# Learning what the Rpo5 surface asks of a minibinder, one replacement at a time

The target is the DNA-directed RNA polymerase subunit Rpo5, and the binder is a minibinder of 78 residues.

Target sequence: MTKKFNVLEHELVPDHILLTEEETQEVLKKYGITRGQLPKIKASDVVVKQIGAKPGDVIKIIRKSLTAGRAVAYRLVIE

Starting binder sequence: SRGEELLERLFGASRSEAERAGKELITFIKNNFSDKRLVREMIPIIMLYAYFKANGIDSEGFFEFAEEELKNILRILQ

Computed backbone of the complex, before any changes:
Amino acid sequence: MTKKFNVLEHELVPDHILLTEEETQEVLKKYGITRGQLPKIKASDVVVKQIGAKPGDVIKIIRKSLTAGRAVAYRLVIE
Amino acid sequence: SRGEELLERLFGASRSEAERAGKELITFIKNNFSDKRLVREMIPIIMLYAYFKANGIDSEGFFEFAEEELKNILRILQ
């Protein structure tokens, strides 16, 4: 009998959401930037792997701060 | 400040040093600040941060969040 705990699902780990291409284009338009101007995250990142994101994908990271409230960031997955 | 030094030590800790750095920071904040609510909120963040480092769990999203949160709480405590 195996007890499974995925530390990546801990409440303190920010949510990582893979965006569709349509959602990605909306974000890029909103900020007036190109995909290459986004901050980067490596495909080898354990949470990026967990959600199935690949190089070229854009992910949404949602953090819930005790001190600053909810914040959202976007990152481009790279090799 | 001593708190900031210990925090930076945790952030810069190697895989083998991470748990010790986390414990030292926890001991320091428990002994030096009376705002027990903020100390209690800070401890699990330190523990999880050290755990990720010690076990090679590379999550930039978590590290970035945790580092900023720990800095903010420490600033408020001081």

Every structure and every binding effect described here is computed; none has been measured in a laboratory.

1. Does predicted binding rise when the starting design takes I26V in helix 2, P44E in helix 3 and D58H in the loop before helix 4, all together? Yes, it is predicted to rise. Residue 26 has no steady contact with the target before or after. Pro44 only grazes the target's Leu12, while Glu44 packs against it. At 58, the backbone hydrogen bond to the target's Val46 is kept. Removing a negative charge near the target's Asp45 may help, but the three replacements came together, so none can take the credit. All three carry forward into the baseline.

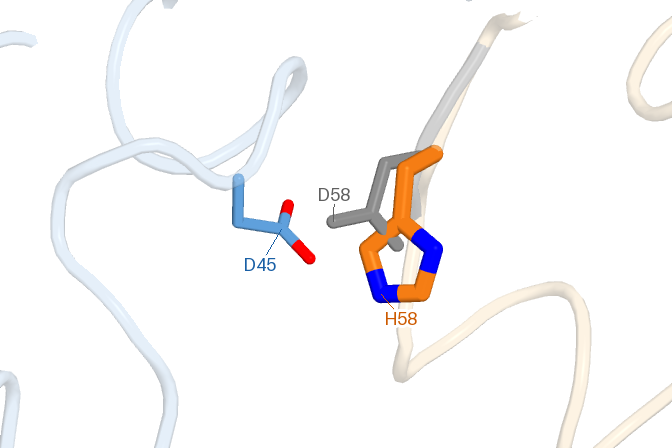
D58H in close-up, with the old side chain in gray, the new one in orange and the target's Asp45 in blue. These views use one predicted model apiece and draw its polar contacts as dashes; only those that persist from model to model count as bonds in the text.

2. Imagine a binder that differs from the baseline only by E64N, F65W and I76V, all in helix 4. How would its affinity compare? It is predicted to be far lower. In the baseline, Glu64 forms a salt bridge with the target's Arg75, Phe65 packs on Leu12, Pro14, Arg63, Lys64 and Ser65, and Ile76 packs on Thr67. The variant has no reliable modelled placement, so its new contacts cannot be read. Asparagine carries no charge to pair with Arg75, which may be part of the loss, though the trial cannot separate the three. The baseline stays as it was.

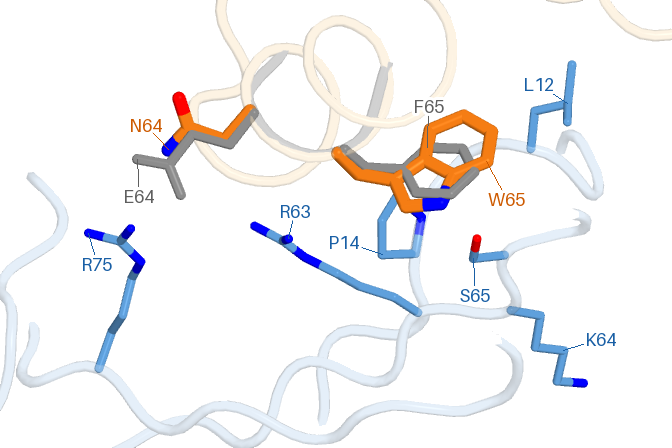
F65W and E64N laid onto the earlier design's pose, near the target's Leu12, Pro14, Arg63, Lys64, Ser65 and Arg75.

3. Does the baseline with I73V, in helix 4, retain less affinity for the target? Yes, it is predicted to hold on less well. The residue itself makes only slight contact either way, with the target's Thr67 as isoleucine and Leu66 as valine. The larger changes are in its neighbors: Glu69 loses a hydrogen bond to Thr67 but gains packing on Leu66, Asn72 loses its packing on Thr67, and Phe65 loses its packing on Ser65. The weakening may therefore come through these neighbors, the lost hydrogen bond above all. Ile73 stays.

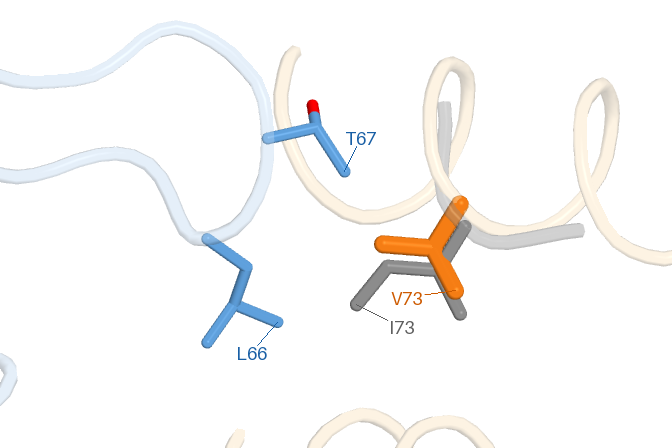
I73V in close-up, beside the target's Leu66 and Thr67.

4. For S59D, in the loop leading into helix 4, which way would binding move? Sharply downward, according to the prediction. Ser59 lies lightly against the target's His16, Asp45, Val46 and Val47. With aspartate there, the model finds no trustworthy placement. A likely reason is charge: the new side chain is negative, and so is the neighboring Asp45 on the target. The baseline keeps Ser59.

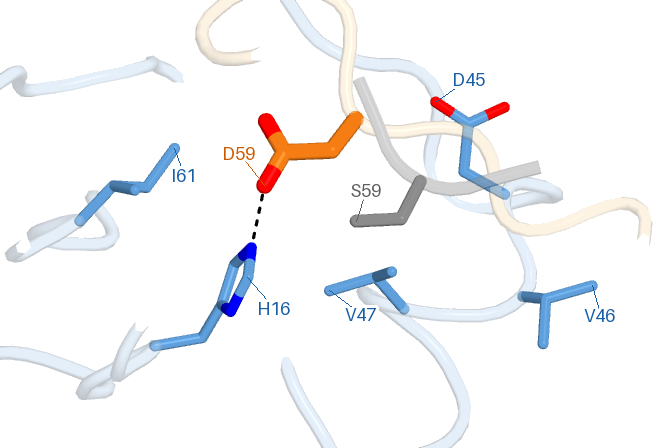
S59D in close-up, with the target's His16, Asp45, Val46, Val47 and Ile61.

5. Does E44Y, in helix 3, weaken or strengthen the binder's association with the target? It is expected to weaken it greatly. Glu44 packs on the target's Leu12, whereas Tyr44 makes only slight contact with the same residue. The bulky ring may simply fit poorly here, but so small a change in contacts does not account for so large a predicted loss. Glu44 remains in the baseline.

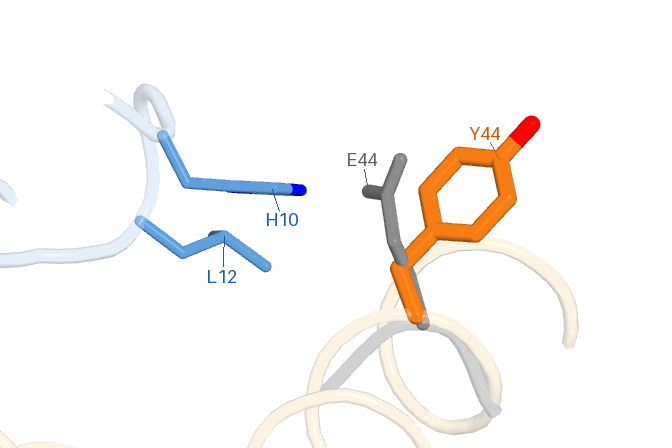
E44Y in close-up, with the target's His10 and Leu12.

6. Would binding rise after L38F in helix 3 is combined with E64W and F65N in helix 4? No, it is predicted to fall. Phe38 gains only a light touch on the target's Thr67. Trp64 packs on Ile61, Arg63, Ala71 and Ala73, but the salt bridge from Glu64 to Arg75 is gone. Asn65 hydrogen-bonds to Arg63 and to the backbone of Leu12, yet it packs only on Pro14 and Arg63, a smaller area than Phe65 covered. The new contacts seem not to repay the lost charge pair and greasy packing, though the three effects cannot be separated. None is carried forward.

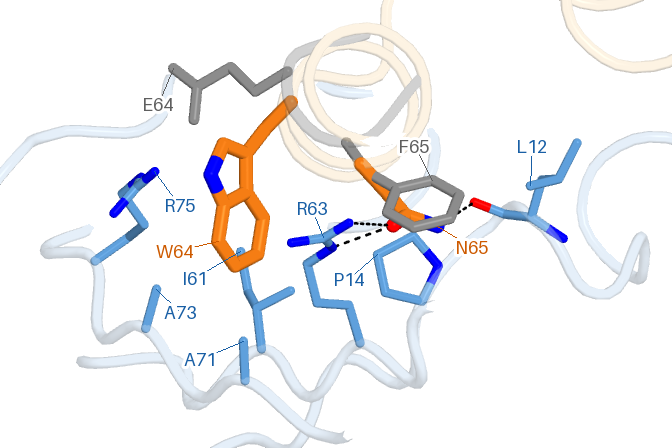
F65N and E64W in close-up, among the target's Leu12, Pro14, Ile61, Arg63, Ala71, Ala73 and Arg75.

7. Picture the baseline changed only by L48M, in the middle of helix 3. How would its affinity compare? Much lower, by prediction. Leu48 packs on the target's His10 and Leu12. The methionine version has no dependable modelled pose, so its contacts cannot be compared. Both side chains are greasy, but methionine is longer and more flexible, which may suit this spot less well. Leu48 stays.

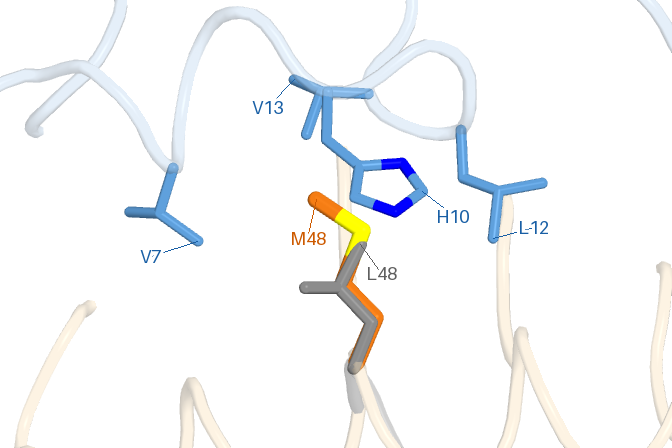
L48M laid onto the earlier design's pose, near the target's Val7, His10, Leu12 and Val13.

8. Does the E41H variant, altered in helix 3, hold less affinity than the baseline? No, it is predicted to hold more. Glutamate and histidine both pack on the target's Leu66, so the list of contacts does not reveal the reason. One possibility is that histidine's flat ring lies against leucine better than a charged, flexible chain does. His41 joins the baseline.

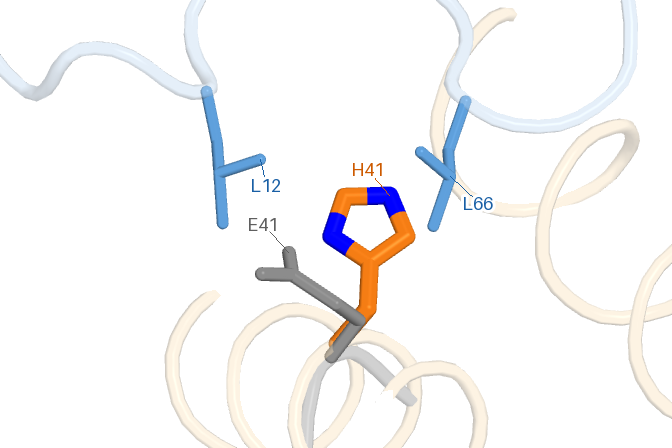
E41H in close-up, with the target's Leu12 and Leu66.

9. For G12S, in helix 1, what direction would any change in binding take? None to speak of: the prediction is about level. Neither Gly12 nor Ser12 has a steady contact with the target, which fits a replacement made away from the interface. The baseline keeps Gly12.

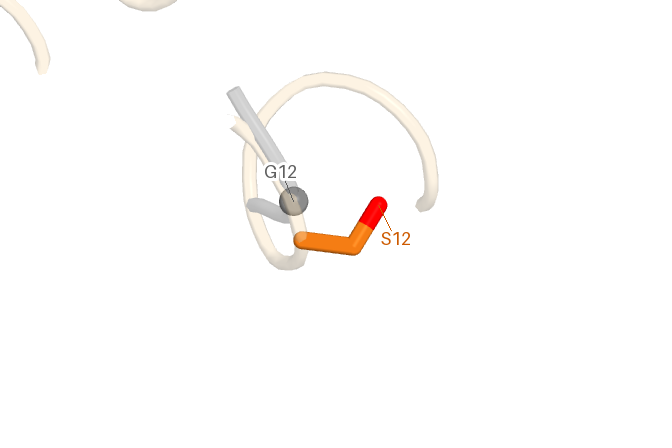
G12S in close-up, with no target residue near enough to be drawn.

10. Do I45V in helix 3, I57K in the loop and F65L in helix 4, made together, weaken or strengthen the association? They are predicted to weaken it. Val45 only grazes the target's Leu12, where Ile45 packed on it. Lys57 keeps its packing on Val46 and adds Val7. Leu65 still packs on Pro14, Arg63 and Ser65 but loses Leu12. Valine and leucine are smaller than the side chains they replace, which may leave Leu12 less well covered, though Glu44 now packs there. The trial cannot assign the loss to any one replacement, and all three are dropped.

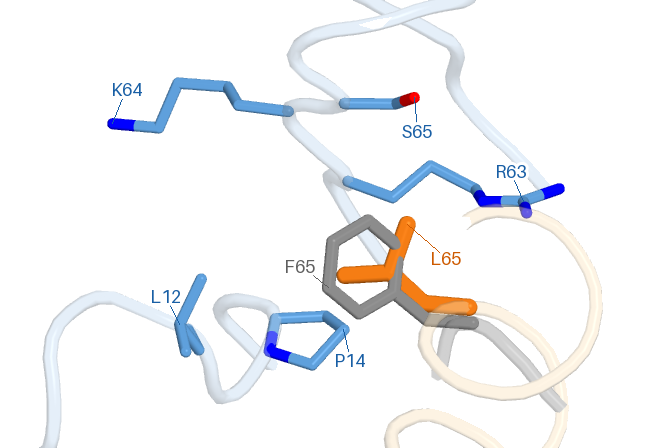
F65L in close-up, with the target's Leu12, Pro14, Arg63, Lys64 and Ser65.

11. Does binding rise after I73T, in helix 4? No, it is predicted to stay about flat. Isoleucine and threonine both touch the target's Thr67 only lightly. Elsewhere, Glu60 gains a salt bridge with the target's Arg75 while Asn72 loses its packing on Thr67. A gain and a loss of this kind may roughly cancel. Ile73 is retained.

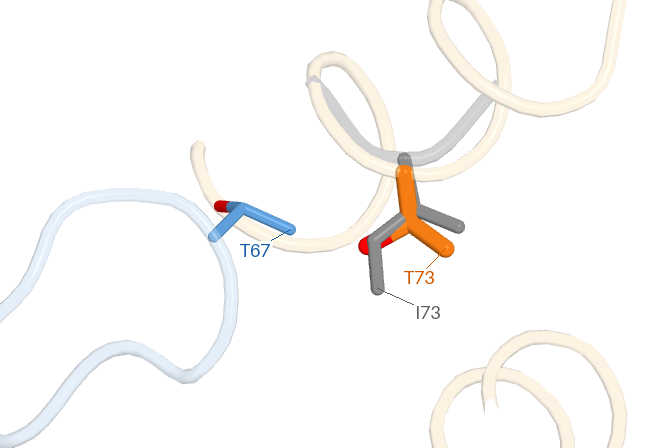
I73T in close-up, beside the target's Thr67.

12. Suppose the baseline takes Y51F in helix 3 with G61V and N72R in helix 4. How would its affinity compare? About equal, the prediction says. Phe51 packs on the target's Val7 just as Tyr51 did. Val61 packs on Pro14, His16, Ile61 and Arg75, where Gly61 barely reached Pro14 and His16. Arg72 keeps the packing on Thr67 and adds a hydrogen bond to it. Against these gains, Phe65 loses Leu12, Glu69 loses its packing on Thr67, and Glu60 trades packing on Ile41 for a salt bridge with Arg75. Gains and losses may offset each other. The baseline is unchanged.

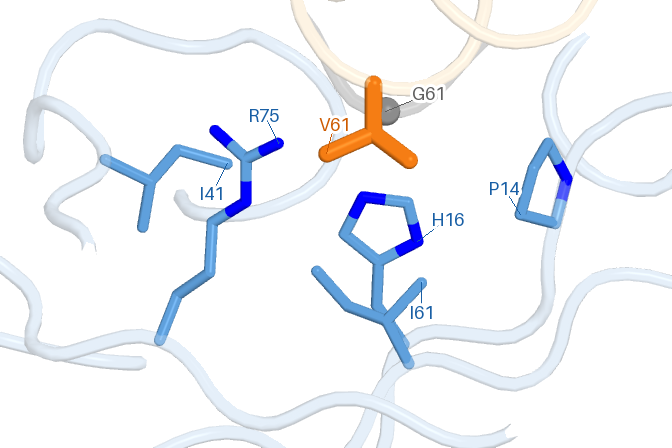
G61V in close-up, with the target's Pro14, His16, Ile41, Ile61 and Arg75.

13. Does the baseline with L48I, in helix 3, retain less affinity? Yes, far less, by prediction. Ile48 still packs on the target's His10 and Leu12, and Glu44 even gains a hydrogen bond to His10. The contacts therefore do not explain the loss. Isoleucine matches leucine in size but branches closer to the backbone, so shape may matter here. Leu48 stays in place.

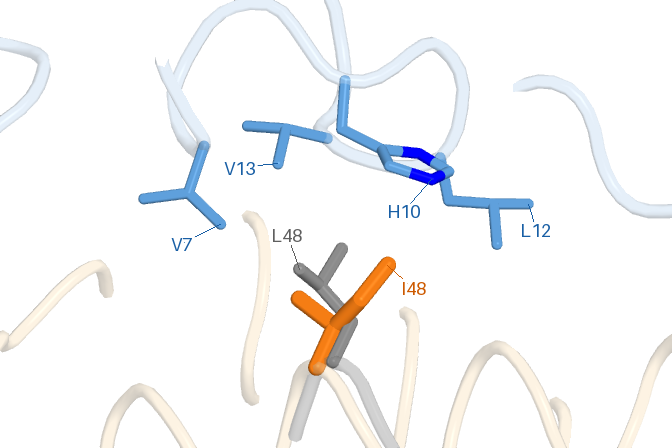
L48I in close-up, with the target's Val7, His10, Leu12 and Val13.

14. For H41M, in helix 3, which way does binding go? Steeply down, in the model's estimate. Met41 packs on the target's Leu66 as His41 did, and Glu69 adds packing there too, while Asn72 loses its packing on Thr67. These shifts are too small to explain the size of the drop. Methionine lacks histidine's flat, partly polar ring, which may be what this position favors. His41 is kept.

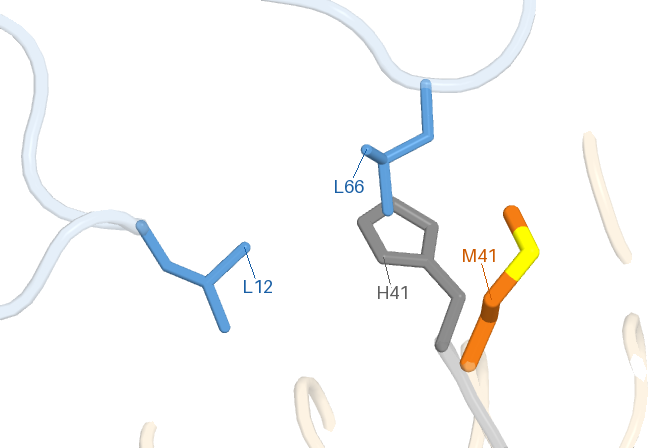
H41M in close-up, with the target's Leu12 and Leu66.

15. Does G61A, near the start of helix 4, weaken or strengthen the association? It is predicted to strengthen it. Gly61 only brushes the target's Pro14 and His16, whereas Ala61 packs on Pro14 and Ile61. Glu60 also gains a salt bridge with Arg75 and gives up its packing on Ile41. The added methyl group probably supplies useful greasy contact at little cost in space. Ala61 enters the baseline.

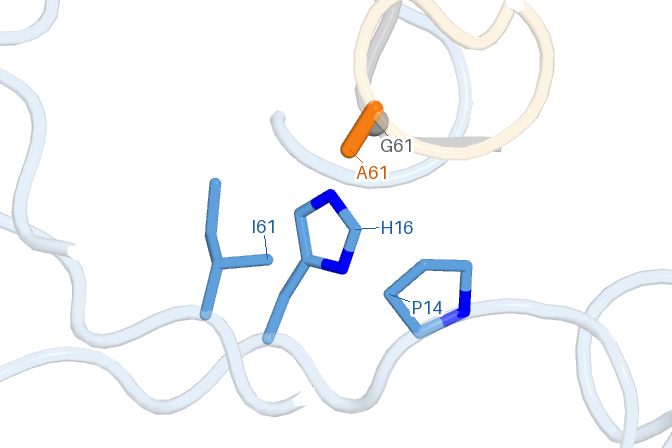
G61A in close-up, with the target's Pro14, His16 and Ile61.

16. Does binding rise after S59G, in the loop before helix 4? No, it is predicted to fall a long way. Gly59 still touches the target's Asp45 and Val46 lightly but no longer reaches Val47. Nearby, Phe52 loses its packing on Val13 and Ala61 loses Pro14. Glycine is the most flexible residue, so a looser loop may be disturbing its neighbors. Ser59 stays.

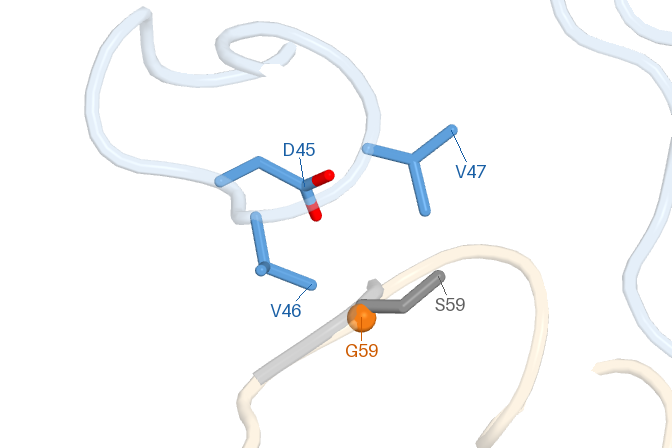
S59G in close-up, with the target's Asp45, Val46 and Val47.

17. Consider the baseline with L48H, in helix 3, as its only difference. How would its affinity compare? Far lower, by prediction. Leu48 packs on the target's His10 and Leu12, while the histidine version yields no pose worth trusting. Histidine is more polar than leucine, a probable mismatch beside Leu12. The baseline holds on to Leu48.

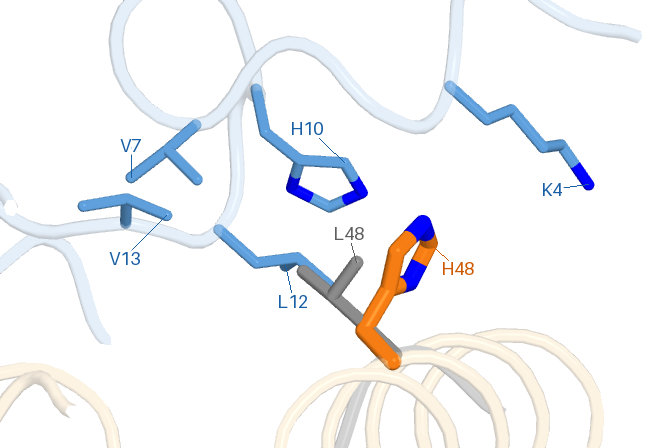
L48H in close-up, with the target's Lys4, Val7, His10, Leu12 and Val13.

18. Does the Y51R variant, altered in helix 3, keep less affinity than the baseline? Yes, it is expected to keep less. Tyr51 packs on the target's Val7; Arg51 packs on Phe5 instead, and Ile57 joins it there. Meanwhile Phe52 loses Leu8, and Phe65 loses Pro14 and Lys64. A charged side chain is probably a poorer partner for greasy Val7 than an aromatic ring. Tyr51 remains.

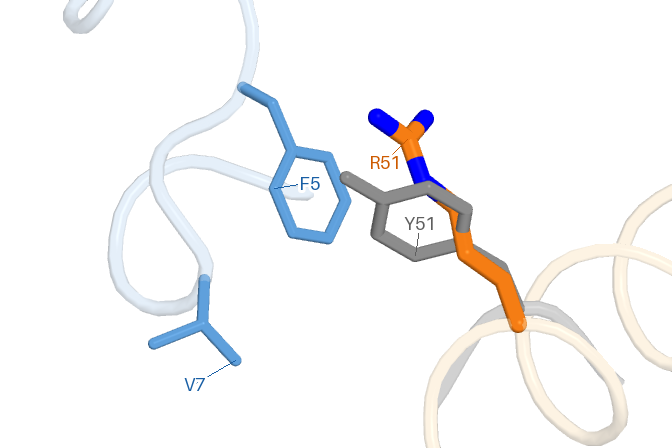
Y51R in close-up, with the target's Phe5 and Val7.

The best design overall is therefore the baseline left by G61A. It carries I26V, E41H, P44E, D58H and G61A, and is predicted to bind far better than the starting design.

Final binder sequence: SRGEELLERLFGASRSEAERAGKELVTFIKNNFSDKRLVRHMIEIIMLYAYFKANGIHSEAFFEFAEEELKNILRILQ

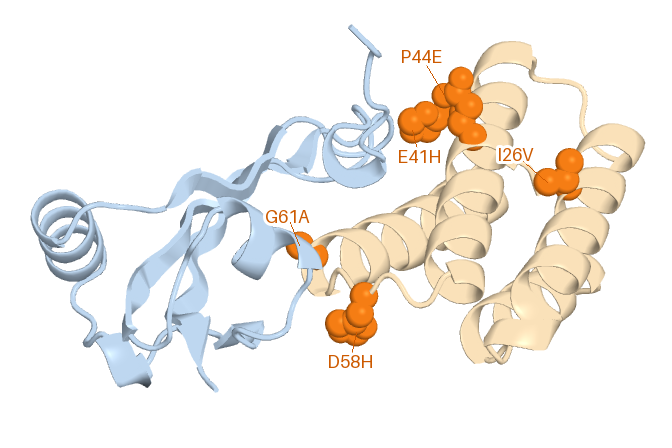
The whole final complex, with the target in pale blue, the binder in pale orange and the side chains that differ from the start as orange spheres.

What does this target want from a binder? The predictions favor a greasy face on helix 3 and the start of helix 4. Leu48 is the strictest position: methionine, isoleucine and histidine are all predicted to be far worse. Tyr51 and Phe52 cover the target's Val7, and at 51 an aromatic ring looks preferable to arginine. Ile45 and Phe65 help cover Leu12, and every set of replacements that changed Phe65 is predicted to lose, though always in company. At 61, a small alanine is favored over glycine; valine was tried only in a combination that came out level.

Around that face, the target's positive residues call for negative partners. Glu60 and Glu64 pair with Arg75, and Glu68 with Arg63, while Glu69 hydrogen-bonds to Ser65 and Thr67. Both combinations that removed Glu64 are predicted to lose affinity, so keeping it is the safer choice.

At 41, histidine is favored over glutamate and strongly over methionine. At 44, glutamate is strongly favored over tyrosine, although it lies near the target's Glu11, a like charge that may leave room for improvement. In the loop, Ser59 is best left alone, since neither aspartate nor glycine is tolerated in the predictions, and the backbone hydrogen bond between residue 58 and Val46 is worth preserving. The things to avoid are added negative charge beside Asp45, bulk at 44, and any casual swap at 48, even for another greasy residue.